The target is Cyclic-phosphate processing Receiver domain-containing protein.

Target sequence: MIMGYQLFLDDIRYPSKYYSTEMVLCRSYDEAVKYVEEHGIPEFISFDHDLGDTSDNEKTGYSFAKFLIDYMIDNGISTEFKYNIHSSNPVGADNIDSYLKAGFKYLRENM

Starting nanobody, numbered sequentially rather than by an antibody scheme: QVQLAETGGGLVQPGGARTLSCAASESISSMFLMGWYRQAPGKPRELVAEILPEGDTIYGDSLKGRFTISRDNAANTVNLQMNNLAPEDTALYYCNAELIRNRKIYDYWGQGTQVTVSS

Computed backbone of the complex, before any changes:
């Protein structure tokens, strides 16, 4: 069991470009979802928005933000994780930030 | 069951504007979010816009500025104003709502309204 880990979500880049600490690197939405389902919510997440998903059901960093809030609600987890958004897509970054803030507010007020 | 009904679709000339409306069978103030998705034939469904409980807005890639989502509490609708429409905006537009109840998240979808931008 990993106690208190940090997650870096990006399809191409490496955490060492942005952070000096060791982080769990996930290259896709599916990989990140699987890791959280196995190890729980990380204490810190650095999000990219554009994950290079070319499938018919494109998943992005915004998709992962939604998954995290849903997971926390489903599992009764109210401890907020810290985060940064290292995406160069400003609309995507704003979307992630807005959603997480709304989700955390819901959790504080209802859990 | 929450029911969602979209209106406002139709044929539009390039450069034109259109407002879509989504009426809900329950108060829109009870939803965690409401929004719009679209799907063109042979393409994946994509996010257009969402509105959050405190009024913050979410937009799909390249749509912010042309499309504006808003809430009308008096009409109990969520509206999508679309400006400067182009043929690539042709799609079936779906209303979506998320409701959180008893620590479960429920998604509701409308039947969709077609917007067709002529070439």

Every structure and every effect on binding described here is computed, not measured.

## Design 1: CDR1 position 30

As a result of Ser30→Arg in the binder, predicted affinity increases. Neither serine nor arginine keeps a lasting contact with the target, so the contacts do not explain the gain. This design becomes the incumbent, the base for further changes.

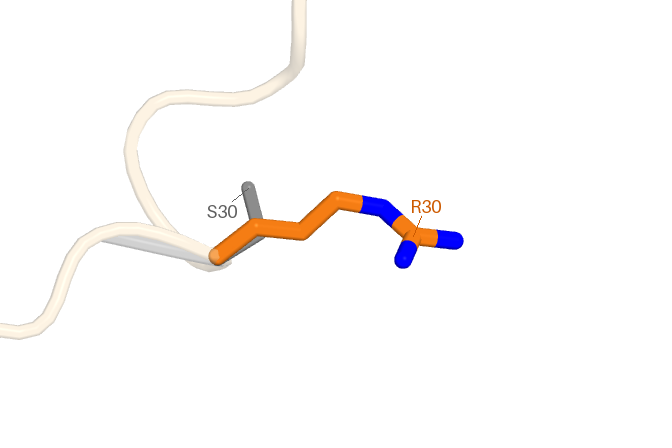
Ser30→Arg, with no target residue near enough to draw; close-ups show old side chains in gray, new ones in orange and target residues in blue. Throughout, dashed lines are the polar contacts of just the one model drawn; the text counts only contacts that most of the models share.

## Design 2: positions 50 and 52

When introduced into this binder, Glu50→Lys/Leu52→Tyr severely impairs predicted binding. In the incumbent, Glu50 hydrogen-bonds to target Tyr62 and forms a salt bridge with target Lys66, while Leu52 rests against target Ser98, Tyr99 and Ala102. The variant cannot be placed reliably. Repulsion between lysines and crowding by the tyrosine are both plausible causes.

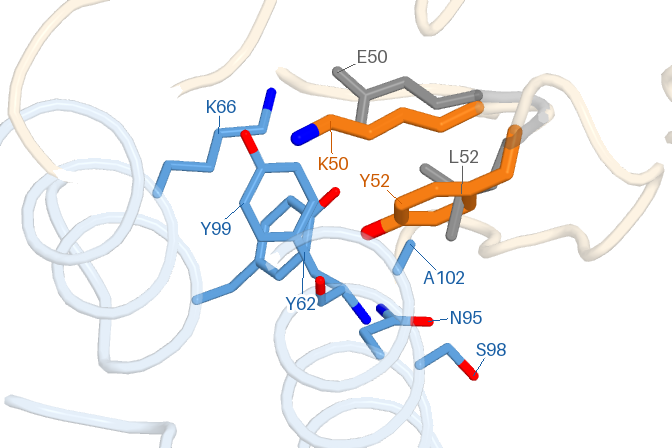
Glu50→Lys/Leu52→Tyr laid onto the earlier pose, beside target Tyr62, Lys66, Ser98, Tyr99 and Ala102.

## Design 3: two tryptophans in CDR2

The binder is altered by Glu54→Trp/Ile58→Trp, and its modelled grip loosens sharply. Glu54 pairs with target Lys105, and Ile58 lies against target Tyr62 and Asn95. The tryptophans remove a charge and add considerable bulk, but no dependable complex emerges to show which matters.

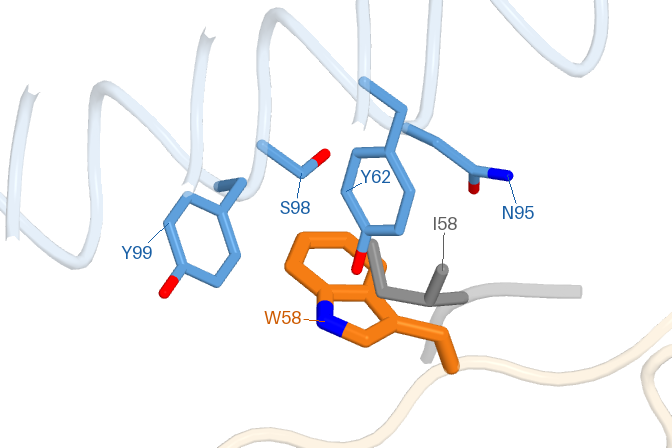
Ile58→Trp near target Tyr62, Asn95, Ser98 and Tyr99.

## Design 4: positions 50 and 100

For predicted binding, Glu50→Asp/Ile100→Leu is very harmful, and the binding mode becomes uncertain. Aspartate keeps the charge but may be too short to reach target Tyr62 and Lys66. In CDR3, leucine branches differently from Ile100 and may fit less well against target Ile73 and Tyr106. Either change could be responsible.

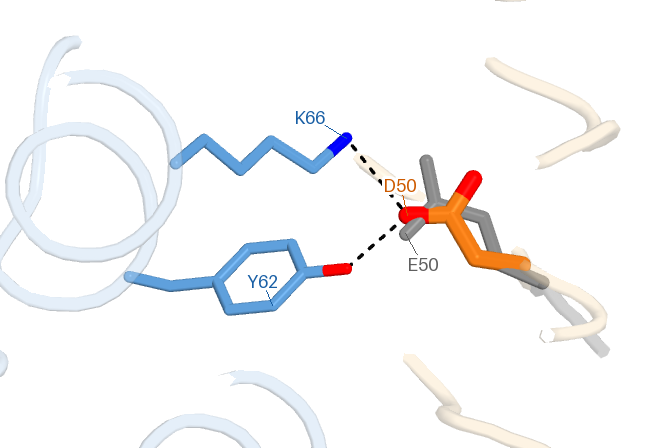
Glu50→Asp with target Tyr62 and Lys66.

## Design 5: positions 53 and 105

The outcome of Pro53→Tyr/Ile105→Leu is a gain in predicted binding. In CDR2, Pro53 only grazes target Ala102, whereas tyrosine lies against Ala102 and Tyr106 and hydrogen-bonds to the latter's backbone. In CDR3, Leu105 keeps the contact with target Ile73 but loses Asp70. Binder Ile58 also picks up target Tyr99.

The tyrosine's added reach is the likelier source of the gain, though the pair is tested together. Both changes enter the incumbent.

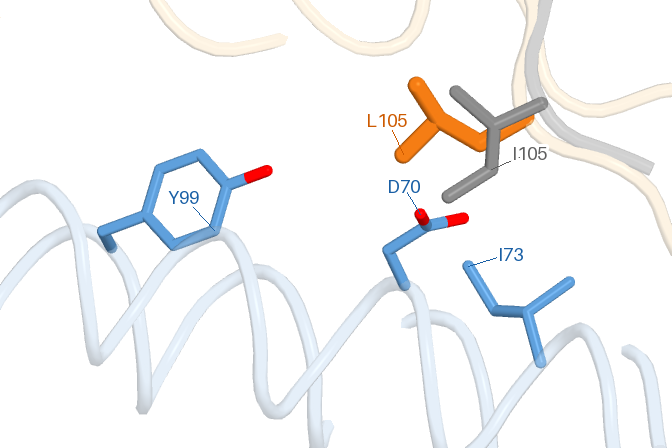
Ile105→Leu with target Asp70, Ile73 and Tyr99.

## Design 6: two valines

As a result of Leu33→Val/Ile58→Val, computed affinity decreases. In CDR1, Val33 hardly reaches target Tyr99, which leucine contacts, and Val58 keeps target Asn95 but loses Tyr62 and Tyr99. Binder Tyr53 also loses its hydrogen bond. Despite new contacts elsewhere, the shorter side chains appear to cover the target's tyrosines too poorly.

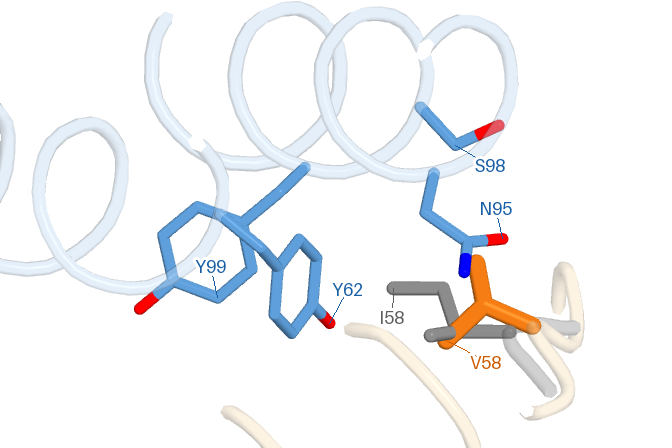
Ile58→Val near target Tyr62, Asn95, Ser98 and Tyr99.

## Design 7: two basic residues

Introducing Leu52→Lys/Ile100→Arg greatly impairs predicted binding and leaves no trustworthy pose. Both original residues cover largely nonpolar target surface, around Tyr99 and Ala102 for Leu52 and at Ile73 and Tyr106 for Ile100. Burying a charge at either patch probably costs hydration with little in return.

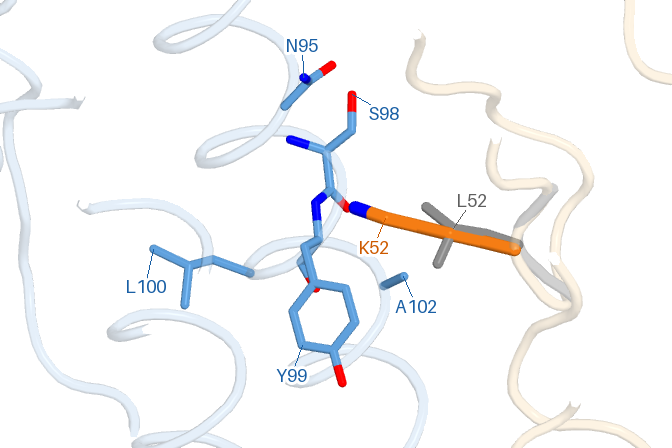
Leu52→Lys laid onto the earlier pose, beside target Ser98, Tyr99 and Ala102.

## Design 8: aromatics at 54 and 98

The binder receives Glu54→Trp/Glu98→Tyr, and its predicted grip becomes much looser. Glu54 now only brushes target Ala102, while tryptophan spreads over Lys101, Ala102 and Lys105. In CDR3, Glu98 has a salt bridge to target Lys66 and a hydrogen bond to target Tyr99; its replacement merely leans on Lys66. The lost charge pairing may matter, as may a disturbance of CDR2, where Leu52 and Tyr53 both give up contact.

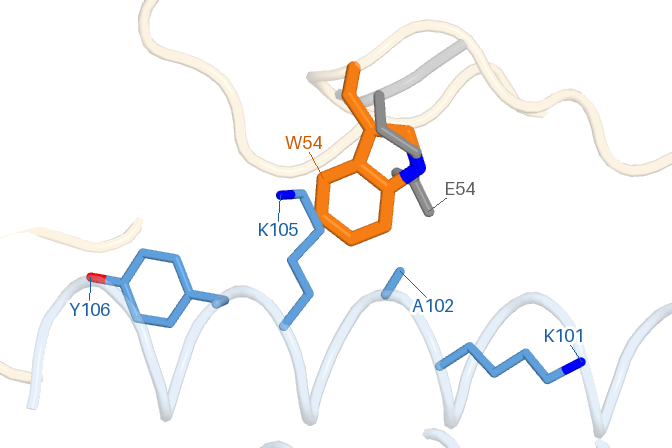
Glu54→Trp with target Lys101, Ala102, Lys105 and Tyr106.

## Design 9: two tyrosines

For modelled binding, Ile58→Tyr/Ile100→Tyr is strongly harmful. Both isoleucines already sit against target tyrosines, where larger rings may not fit. The variant's placement is too uncertain to confirm this.

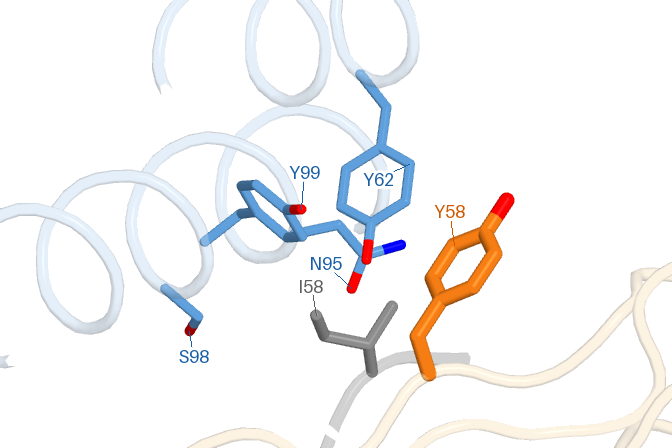
Ile58→Tyr near target Tyr62, Asn95, Ser98 and Tyr99.

## Design 10: glycine at 54, leucine at 98

The outcome of Glu54→Gly/Glu98→Leu is a loss of predicted binding. Gly54 makes little contact, and Leu98 only skims target Tyr99, forfeiting glutamate's salt bridge and hydrogen bond. Binder Tyr53 shifts its hydrogen bonding to target Glu109 and Asn110, and framework Leu47 leaves target Tyr62. This again suggests that Glu98 is useful, without isolating it.

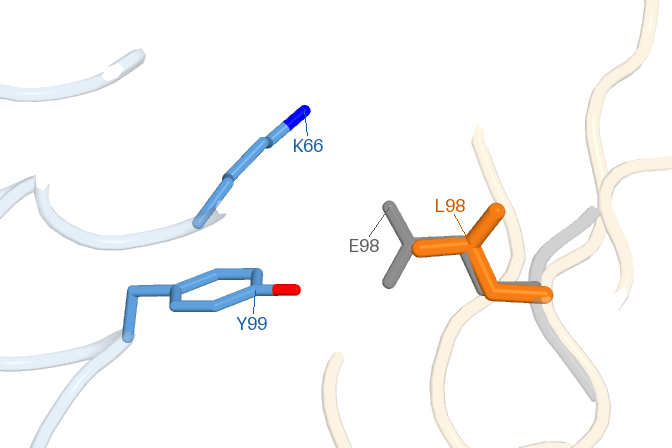
Glu98→Leu with target Lys66 and Tyr99.

## Design 11: positions 54 and 103

With Glu54→Ser/Arg103→Pro, predicted affinity falls steeply. Serine, like glutamate, scarcely meets target Ala102. Arg103 in CDR3 contacts target Met111, whereas proline only grazes target Ile73 and Asp74. Proline also restricts the backbone and may reshape the loop, but the small contact differences alone hardly explain so large a drop.

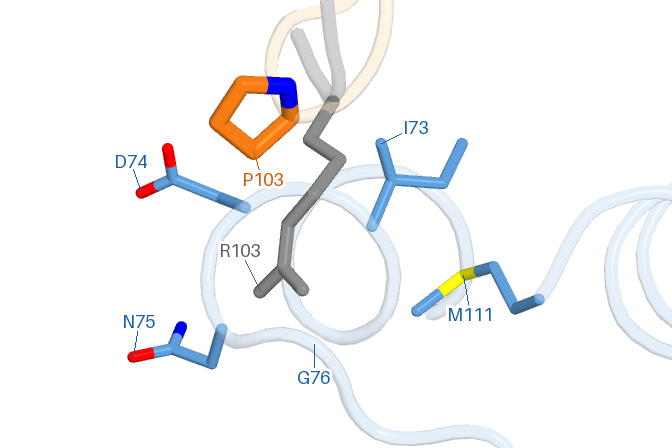
Arg103→Pro near target Ile73, Asp74 and Met111.

## Design 12: positions 54 and 105

When introduced into this binder, Glu54→Asn/Leu105→Met improves predicted binding. Asn54 settles against target Ala102, and Met105 contacts target Asp70 in place of Ile73. Binder Tyr53 gains target Lys105, while Ile58 loses target Tyr99. A compact, neutral residue may seat CDR2 better, or flexible methionine may suit its site. Both changes join the incumbent.

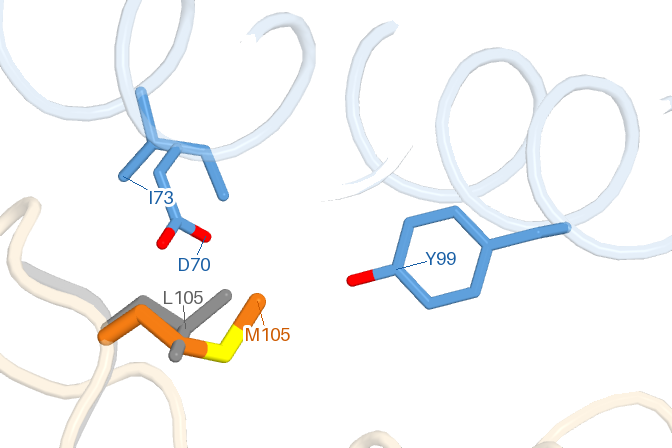
Leu105→Met with target Asp70, Ile73 and Tyr99.

## Design 13: position 52 alone

The binder is altered by Leu52→Phe, which loosens its computed grip. Phenylalanine retains target Tyr99 and Ala102 but loses Ser98, and the neighbouring binder Tyr53 comes away from target Ala102 and Lys105. A new backbone hydrogen bond between framework Arg45 and target Asp56 does not compensate. The site seems to need leucine's shape as well as its hydrophobicity.

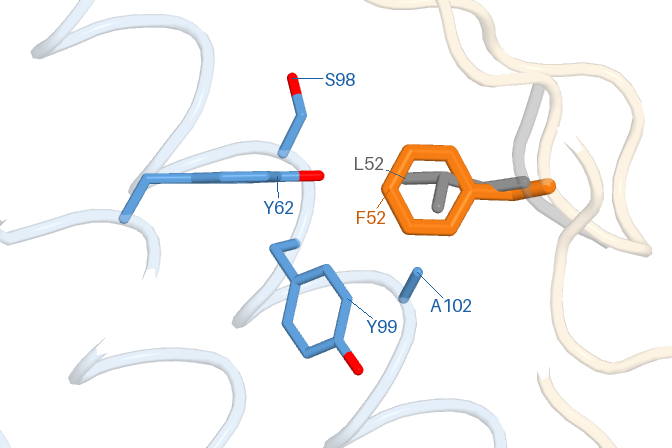
Leu52→Phe near target Tyr62, Ser98, Tyr99 and Ala102.

## Design 14: position 33 alone

For predicted binding, Leu33→Val is harmful. Valine again falls short of target Tyr99, and binder Tyr53 again loses target Ala102 and its bond to the Tyr106 backbone. This change is thus enough to reproduce part of design 6, suggesting that leucine's length helps seat the adjacent loop too.

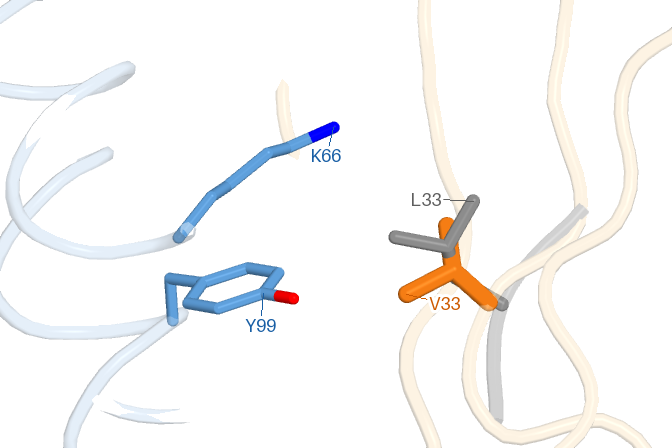
Leu33→Val with target Lys66 and Tyr99.

## Design 15: positions 53 and 58

The outcome of Tyr53→Gln/Ile58→Leu is a loss of modelled binding. The incumbent's Tyr53 covers target Ala102, Lys105 and Tyr106, with hydrogen bonds to the Tyr106 backbone and Glu109. Glutamine holds none of these, and binder Phe32 also loses target Tyr106. Leu58 keeps isoleucine's partners, so the missing ring is the more probable cause.

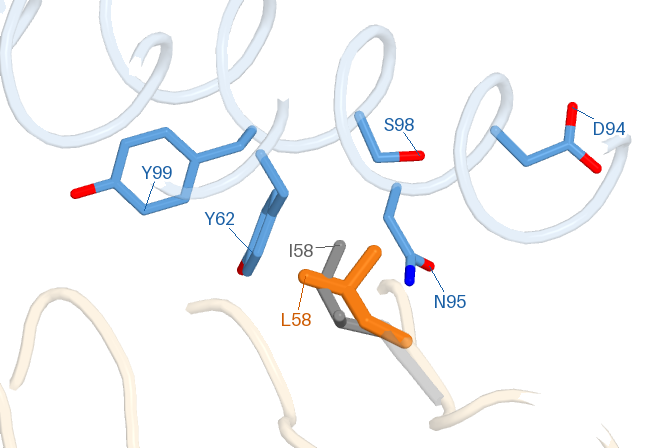
Ile58→Leu near target Tyr62, Asn95 and Tyr99.

## Design 16: CDR3 position 102

After Asn102→Ser, predicted affinity holds about level. Neither side chain engages the target steadily, which fits the result. The incumbent keeps Asn102.

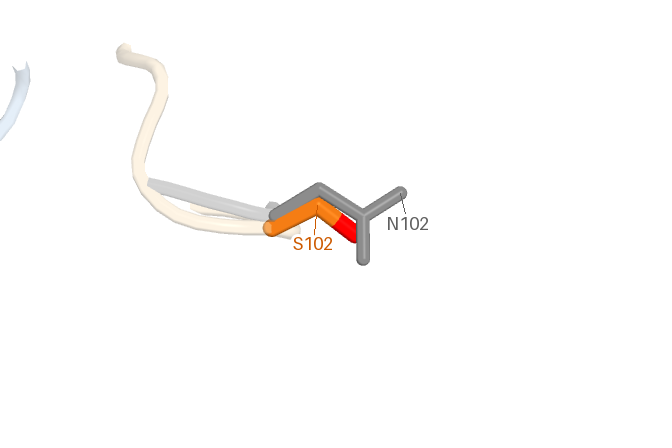
Asn102→Ser, with no target residue close enough to show.

## Design 17: positions 54 and 56

Introducing Asn54→Trp/Asp56→Gln badly impairs predicted binding. Trp54 adds contact with target Lys105, and Gln56 hydrogen-bonds to target Ser98, which aspartate only brushes. However, binder Leu52 loses target Tyr99, and Tyr53 loses target Ala102. As in design 8, new contacts at the edge may come at the expense of more valuable packing.

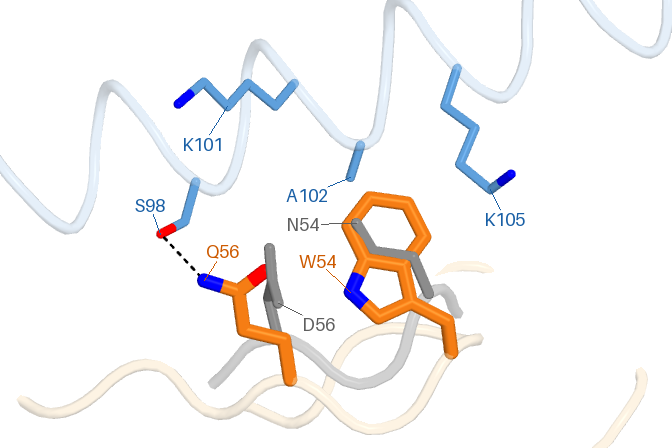
Asn54→Trp/Asp56→Gln with target Ser98, Lys101, Ala102 and Lys105.

## Design 18: positions 32 and 56

The binder takes Phe32→Gly/Asp56→Gln, and its predicted grip weakens greatly, with no reliable binding mode. Phe32 in CDR1 spans target Tyr99, Ala102, Gly103 and Tyr106, where small helical residues leave room for a ring. Glycine would vacate that space, although Gln56, present in the previous design too, may share the blame.

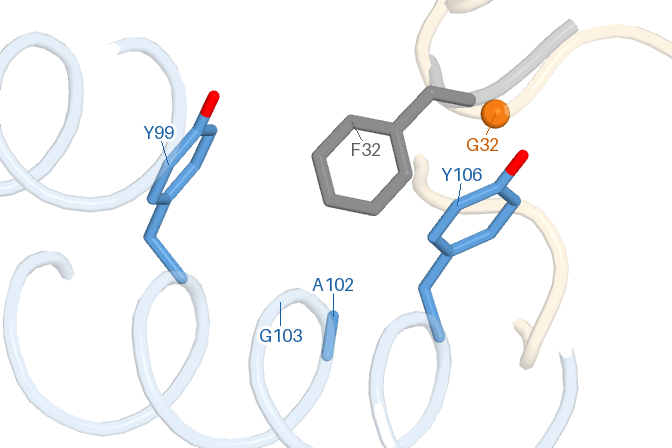
Phe32→Gly laid onto the earlier pose, beside target Tyr99, Ala102, Gly103 and Tyr106.

## Design 19: positions 53 and 101

The outcome of Tyr53→Leu/Arg101→Ser is weaker predicted binding. CDR3 position 101 has no stable target contact before or after, while Leu53 loses all of tyrosine's packing and hydrogen bonds. Together with design 15, this suggests that neither a polar nor an aliphatic chain replaces the ring and its hydroxyl.

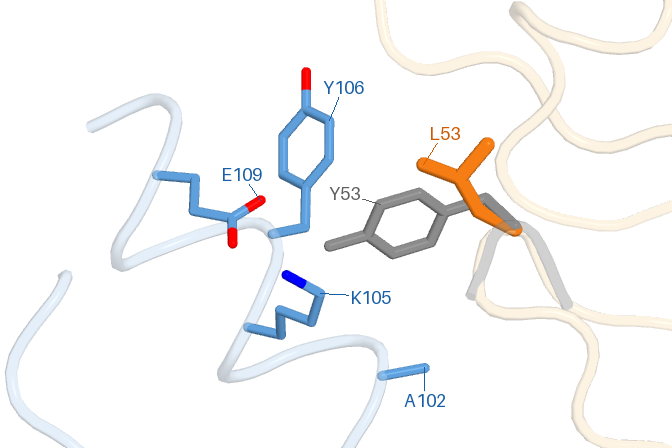
Tyr53→Leu with target Ala102, Lys105, Tyr106 and Glu109.

## What the predictions favor

Design 12 is the best overall. It carries Ser30→Arg/Pro53→Tyr/Glu54→Asn/Ile105→Met and is predicted to bind far better than the starting nanobody.

Final sequence: QVQLAETGGGLVQPGGARTLSCAASESISRMFLMGWYRQAPGKPRELVAEILYNGDTIYGDSLKGRFTISRDNAANTVNLQMNNLAPEDTALYYCNAELIRNRKMYDYWGQGTQVTVSS

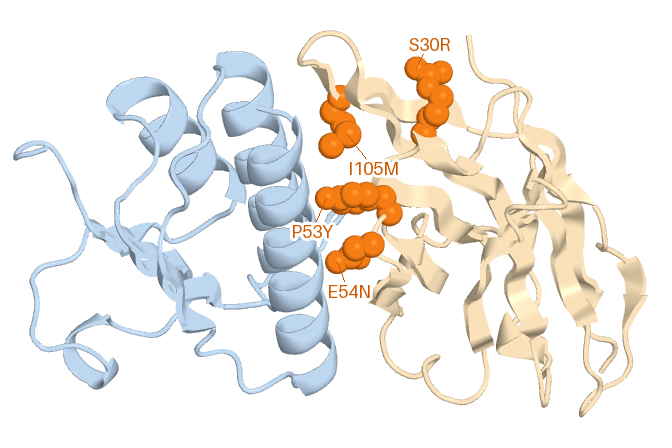
The final complex, with the target pale blue, the binder pale orange and side chains that differ from the start as orange spheres.

The predictions favor closely fitted hydrophobic residues along the target helix from Asn95 to Tyr106. Single changes support binder Leu33 over valine and Leu52 over phenylalanine, while support for Phe32, Ile58 and Ile100 comes from paired changes. Tyrosine at binder position 53 extends this surface toward target Glu109, with compact Asn54 beside it.

Target Lys66 appears to want acidic partners, supplied by binder Glu50 and Glu98. Binder Tyr37 also hydrogen-bonds to that lysine, and Leu47 contacts target Tyr62, though neither framework position is varied here. Arg30 is favored for no visible reason, and the separate contribution of Met105 is unknown.

The predictions argue against shortening residue 33, enlarging 52 or removing the rings at 32 and 53. Paired changes also warn against replacing either glutamate, or placing positive charge at 52 or 100, aromatics at 58 or 100, tryptophan at 54 or proline at 103. Added contacts appear most useful when the central packing and the salt bridges to target Lys66 stay intact.